Side-chain changes in a minibinder against ParE

The starting design is a helical minibinder of 77 residues that lays its second and fifth helices against a mostly helical face of ParE, a plasmid stabilization system protein from Phyllobacterium. All structures and outcomes here reflect how a computer model sees the interface, and none was measured in a laboratory.

Target sequence: MKYRLTREADTHITEILRSTNKLFGAKQVQTYSKIISDGVKIIADDPHRPSTTAREDLRDGVRSLHLELVSKRRHSASHLIYFKEMQGTKGEKEVVILGVLHEHMEPRRRLIRALRRNED

Starting binder sequence: DNESEMELNPFELKVHFLIEYFDKDFSEEEVLEELERYVRERAPELLESEETRRRLREIAREIYEFQEERRRRRRRQ

This is the structural model for those sequences.
Amino acid sequence: MKYRLTREADTHITEILRSTNKLFGAKQVQTYSKIISDGVKIIADDPHRPSTTAREDLRDGVRSLHLELVSKRRHSASHLIYFKEMQGTKGEKEVVILGVLHEHMEPRRRLIRALRRNED
Amino acid sequence: DNESEMELNPFELKVHFLIEYFDKDFSEEEVLEELERYVRERAPELLESEETRRRLREIAREIYEFQEERRRRRRRQ
């Protein structure tokens, strides 16, 4: 299935990787970039895969994937990808990556702009 | 005849470079050349668009600036 990132999701990833570089260095940026990329590909392959979680509490059709489930090492990833299946501008189905947030962040406030933009 | 519309995916370009090359020292031009190579291998038609070329330069600049942050951290020690 095709996928795209919202501007908010792209910004979230950029901030995560800048922090990763600052705290842990270039090799961890390479590793975490792959974890995030693999997570997005897993979602695009099957957005209802058992490792994804329904988040109807946020909005109808929103789901999440915890990146720890993508990583090969325990406690090596602390972010979730939030996404939703939508109809693209040409009527095709696509996955929209709404945001990538730390597991301790409250997602409703952080995703509000992306959720509102994609409901209209 | 089913033809998909060609699309540039900035996320795939950025993560490709970061996964493979972030620990190496590339000039901004070398980053751009790698992004162009990536697109050429997958959807060479896109390189005919000036908009695509402009977007690749912007992405390359972003990646290069991120690499420079890494280099500056090394020198601080």

On binder helix 2, F11 sits among target Y3, L5, I13, I36, S37 and V40, while E12 hydrogen-bonds to target Y3 and K14 pairs with target D10. Binder V15, I19 and F22 continue along the same face. On helix 5, F66 covers target L17, R18, N21 and V29, with binder E69, R70 and R73 extending the interface. Each step makes substitutions in the best design so far, called the parent sequence.

What happens with F22A, at the end of helix 2? The result is a large predicted loss. The phenylalanine ring rests against target N21, A26 and V29, whereas alanine only grazes A26, V29 and Q30. A methyl group is probably too small to fill this site.

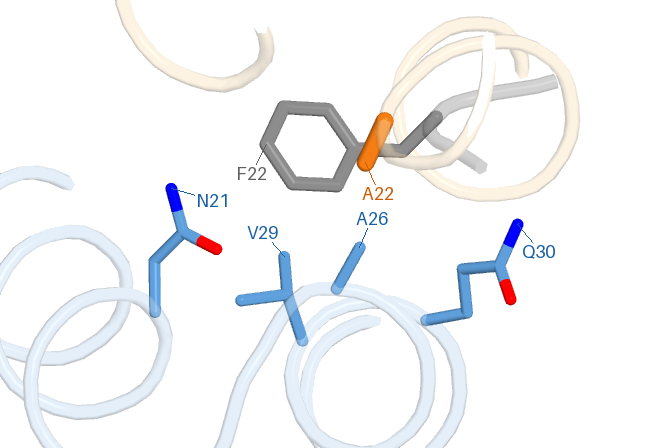
F22A beside target N21, A26, V29 and Q30, with the old side chain in gray, the new one in orange and target residues in blue. Throughout, dashed lines are the polar contacts of just the one model drawn; only those that persist from model to model count as bonds in the text.

How does E12Q+F22Y fare? It also brings a large predicted loss. Glutamine removes the charge from the side chain bonded to target Y3, and tyrosine adds a hydroxyl to the ring near target A26. The variant cannot be placed reliably on the target, and either substitution could be responsible.

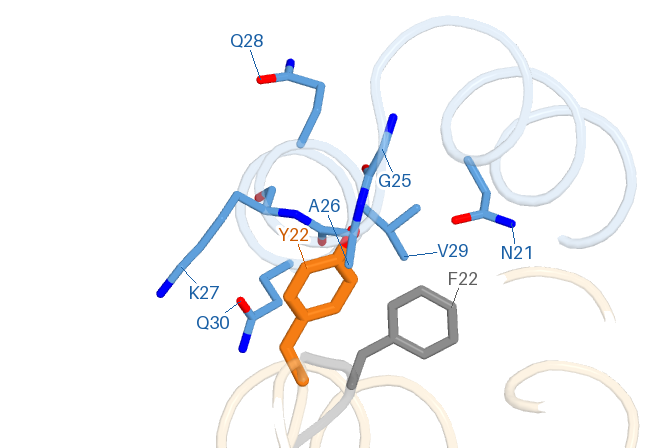
F22Y laid onto the parent's pose, near target N21, A26, V29 and Q30.

What does E62L+F66L do on helix 5? A large loss is predicted. Binder L62 reaches target T14 and R18, where glutamate has no steady contact. Binder L66 stays against target R18 and N21 but gives up L17 and V29. Losing the ring's reach to those nonpolar residues may outweigh the new packing, though the two substitutions are not separated.

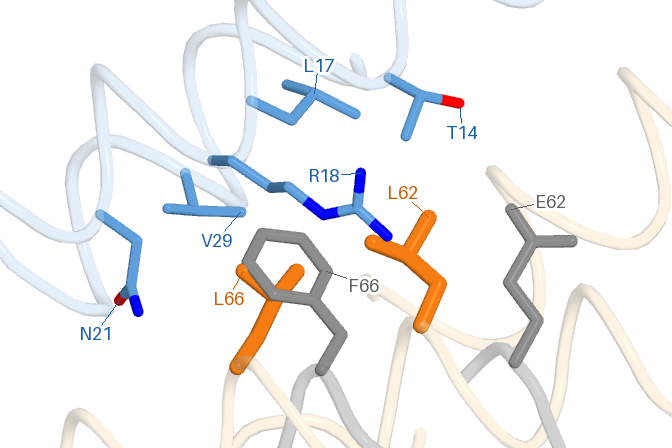
E62L+F66L with target T14, L17, R18, N21 and V29.

And F11E+V15L, both on helix 2? This step gives a large predicted loss, with no dependable binding arrangement. Glutamate puts a charge into the mostly hydrophobic patch around target L5, I13 and V40, which is the likelier problem. Enlarging binder V15, which lies against target S37, could also contribute.

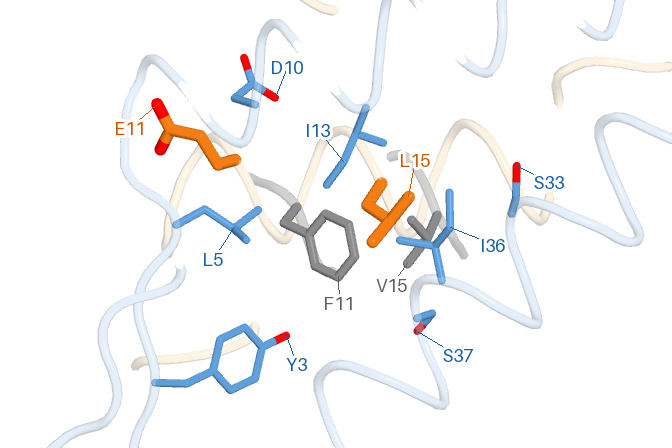
F11E+V15L among target Y3, L5, I13, S33, I36 and S37.

What is the effect of E12A alone? It produces a large predicted loss. Glutamate both leans on target Y3 and hydrogen-bonds to it, and alanine has neither the reach nor the polar tip. The binder's position becomes uncertain, which suggests that this contact helps locate helix 2.

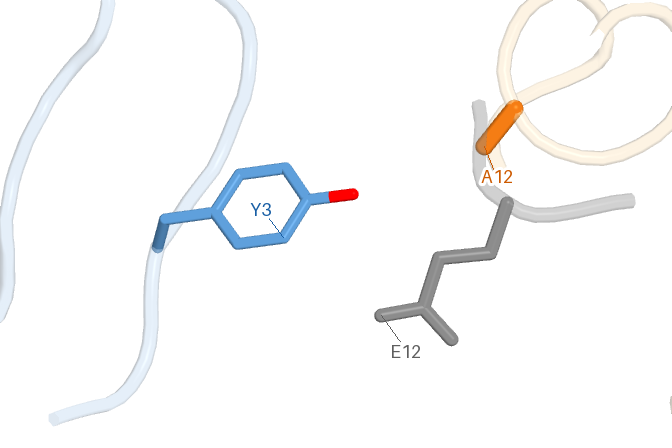
E12A next to target Y3.

Where does F66R+R73L lead? It leads to a large predicted loss, and the new contacts cannot be trusted. Arginine at binder position 66 would bring positive charge close to target R18 and the nonpolar L17, plausibly a poor match. Leucine also replaces the arginine lying along target K22, so the cause is not isolated.

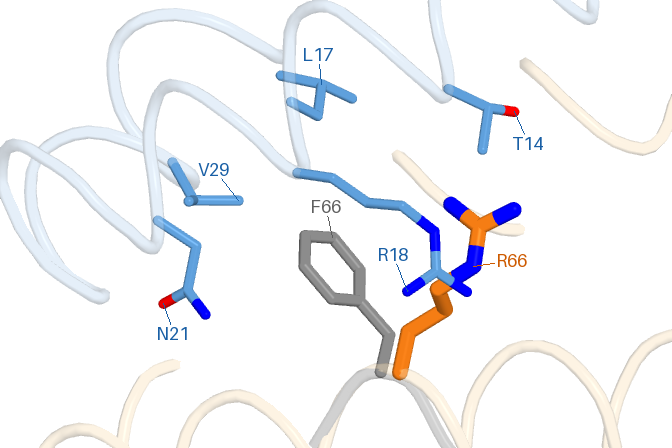
F66R laid onto the parent's pose, with target L17, R18, N21 and V29.

What about E12I+V15L? The predicted loss is again large, and the model finds no convincing placement. Isoleucine cannot make glutamate's side-chain hydrogen bond to target Y3, in line with E12A. Leucine at binder position 15 again has a partner that could explain the result, so its own effect remains unknown.

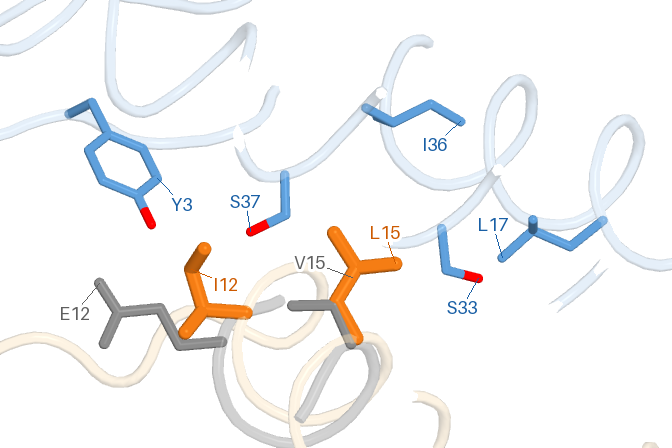
E12I+V15L with target Y3, L17, S33, I36 and S37.

How does the design respond to E5R+E69N? It suffers a large predicted loss and has no clear binding position. In the parent sequence, E69 forms a salt bridge with target R18, which neutral asparagine cannot do. Binder E5, on helix 1, only brushes target K90, but arginine would put like charges together there. Either change in charge may matter.

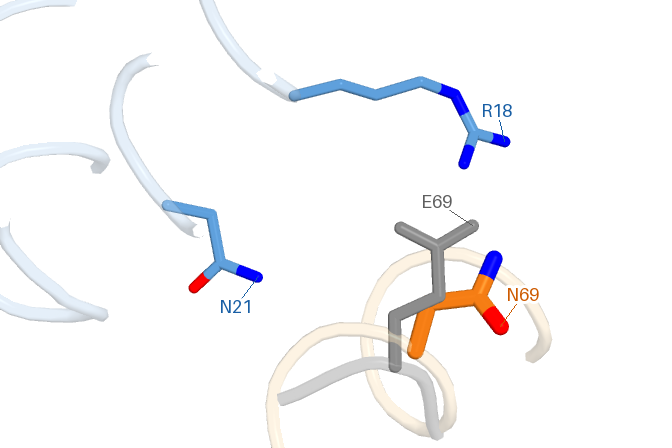
E69N laid onto the parent's pose, beside target R18 and N21.

What follows from E7I+R73Q? A large predicted loss follows. Binder E7 on helix 1 makes glancing contact with target K2, and R73 on helix 5 rests on target K22. Both lose their charge, but with the variant's placement unresolved, these peripheral contacts offer little explanation.

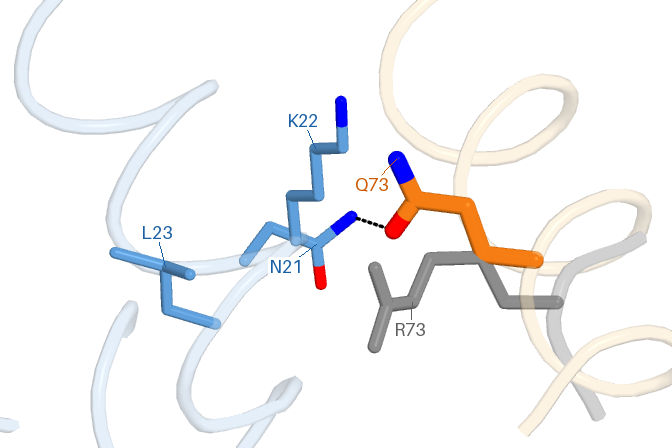
R73Q near target N21, K22 and L23.

Does S4D, on helix 1, change anything? It causes a large predicted loss and leaves the complex poorly defined. The serine has no steady contact with the target, so the contacts do not explain why a negative charge here is so costly.

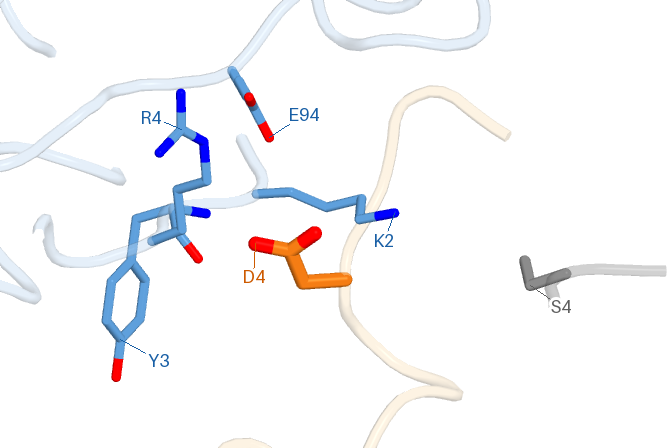
S4D laid onto the parent's pose, near target K2, Y3, R4 and E94.

What comes of E5S+F22V? This is a predicted gain, and it becomes the parent sequence. Binder S5 loses the faint contact with target K90, while V22 sits on target A26 and Q30 instead of spanning N21, A26 and V29. Binder L18 now meets target V29, and K14 gains a hydrogen bond to target T14. Valine may let helix 2 settle differently while supplying bulk that alanine lacks, although E5S could share the credit.

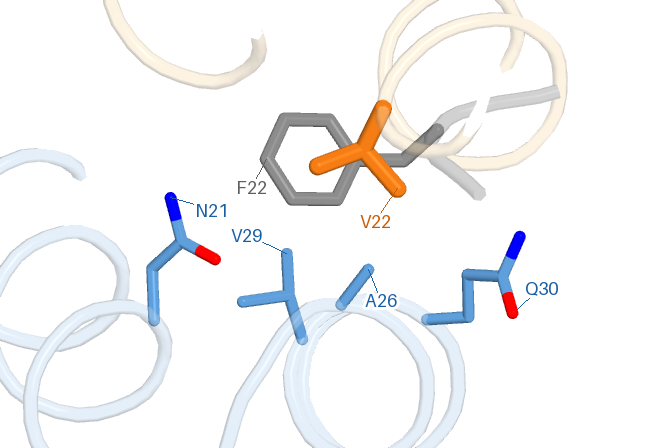
F22V with target N21, A26, V29 and Q30.

How does R73H perform? It yields a predicted gain and is carried forward. In the current parent sequence, the arginine hydrogen-bonds to the backbone of target K22 and L23 and lies against F24 and G25. Histidine makes no steady contact, but binder R70 gains hydrogen bonds to target N21, and binder D23 meets target A26. The benefit may therefore be indirect.

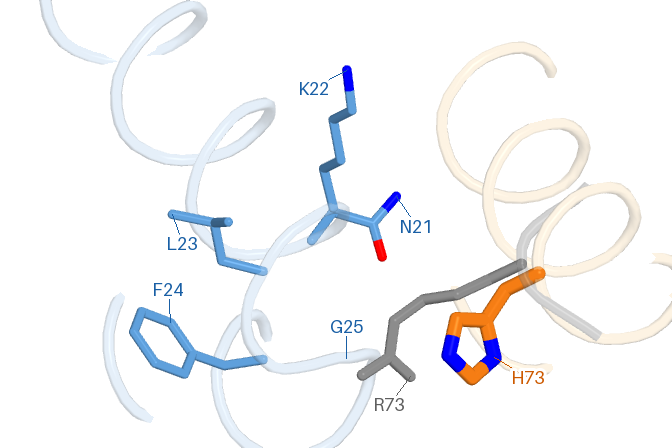
R73H beside target K22, L23, F24 and G25.

What does L18N do in the middle of helix 2? The model predicts a large loss. Asparagine keeps leucine's contact with target V29 and adds a hydrogen bond to S33, but the binder shifts. Its E12 no longer packs against target Y3, and its K14 loses the bond to target T14. A nonpolar side chain here seems to hold the helix in a better position.

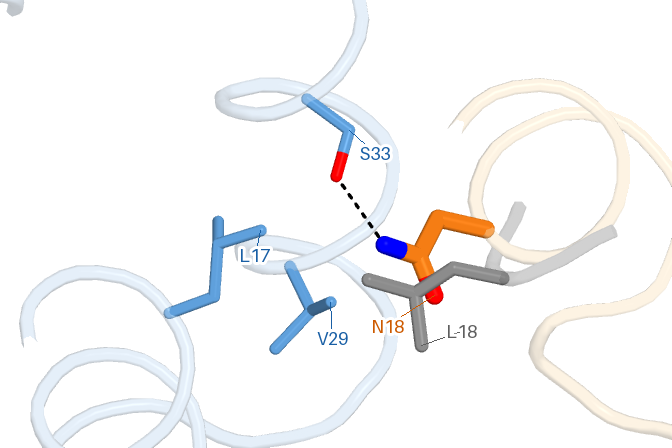
L18N with target L17, V29 and S33.

And D23Q+R55A? The outcome is a predicted loss. In the loop after helix 2, glutamine keeps the contact with target A26 and adds a hydrogen bond to Q30, while binder R70 loses its hydrogen bonds to target N21. That trade may be unfavorable. Binder position 55 has no steady target contact either way, but it could affect helix 5 itself.

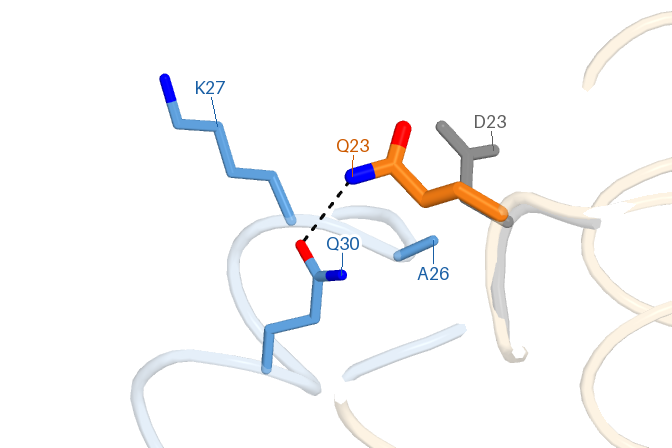
D23Q near target A26, K27 and Q30.

What happens with F66L+R70A? The prediction is essentially unchanged, and the parent sequence stays. Leucine again gives up target L17 and V29, and alanine keeps target A26 but loses N21. New contacts may compensate: binder H73 reaches target F24 and G25, and binder E62 hydrogen-bonds to target T14. The ring at position 66 thus appears dispensable in this setting.

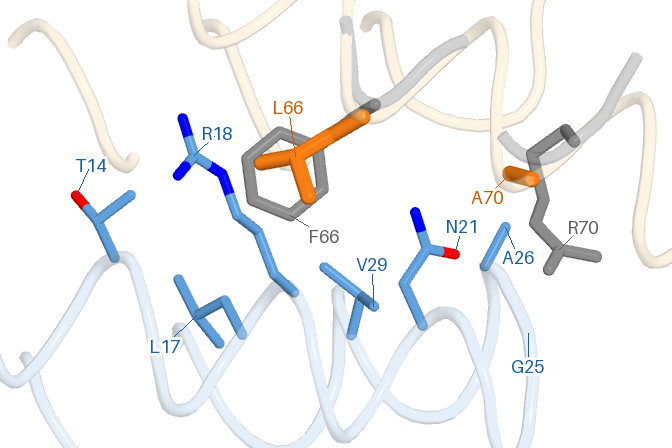
F66L+R70A among target L17, R18, N21, A26 and V29.

How does V15M+R70A turn out? It brings a predicted gain, and both substitutions are kept. Valine touches target S33 and S37, whereas the longer, flexible methionine keeps S33 and reaches the hydrophobic I13 and L17. Binder A70 again loses target N21, while H73 lies on target F24 and G25 and bonds to the backbone of L23. Better nonpolar packing by methionine is a plausible cause, but neither substitution is tested alone.

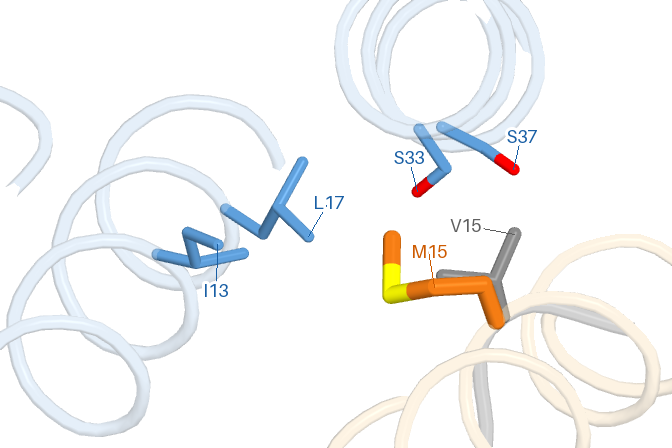
V15M with target I13, L17, S33 and S37.

The best design overall carries E5S+V15M+F22V+R70A+R73H. It shows a large predicted gain over the starting design, and its interface is modelled with confidence.

Final binder sequence: DNESSMELNPFELKMHFLIEYVDKDFSEEEVLEELERYVRERAPELLESEETRRRLREIAREIYEFQEEARRHRRRQ

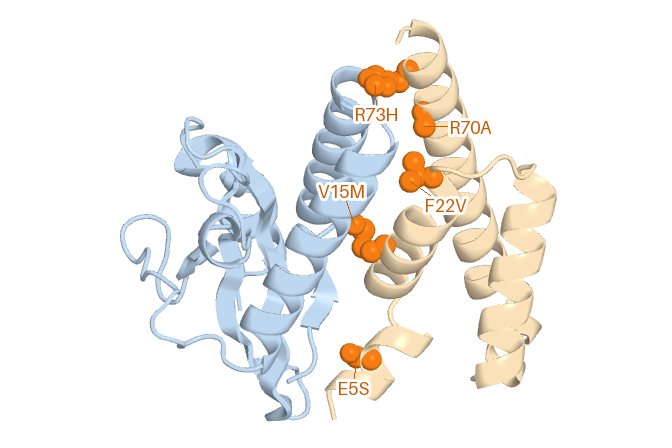
The whole final complex, with the target in pale blue, the binder in pale orange and side chains that differ from the start as orange spheres.

Against this target, the predictions favor a nonpolar stripe along binder helix 2. F11 fills the patch around target L5, I13 and V40, a long side chain such as M15 reaches target I13 and L17, and L18 and I19 cover target V29, Q30 and S33. Compact valine suits position 22, opposite target A26. Polar contacts flank the stripe, with binder E12 bonding to target Y3 and K14 to target D10 and T14.

On helix 5, the favored design has a bulky nonpolar residue at position 66, an acidic partner for target R18 (E69 at the start, E65 at the end), and a small A70 with H73 against target F24 and G25. The predictions argue against alanine at binder position 12 or 22, asparagine at 18 and aspartate at 4. Charge at 11 or 66 also looks unfavorable, although that evidence comes from paired substitutions. An added hydrogen bond is no assurance of a predicted gain when neighboring contacts are lost with it.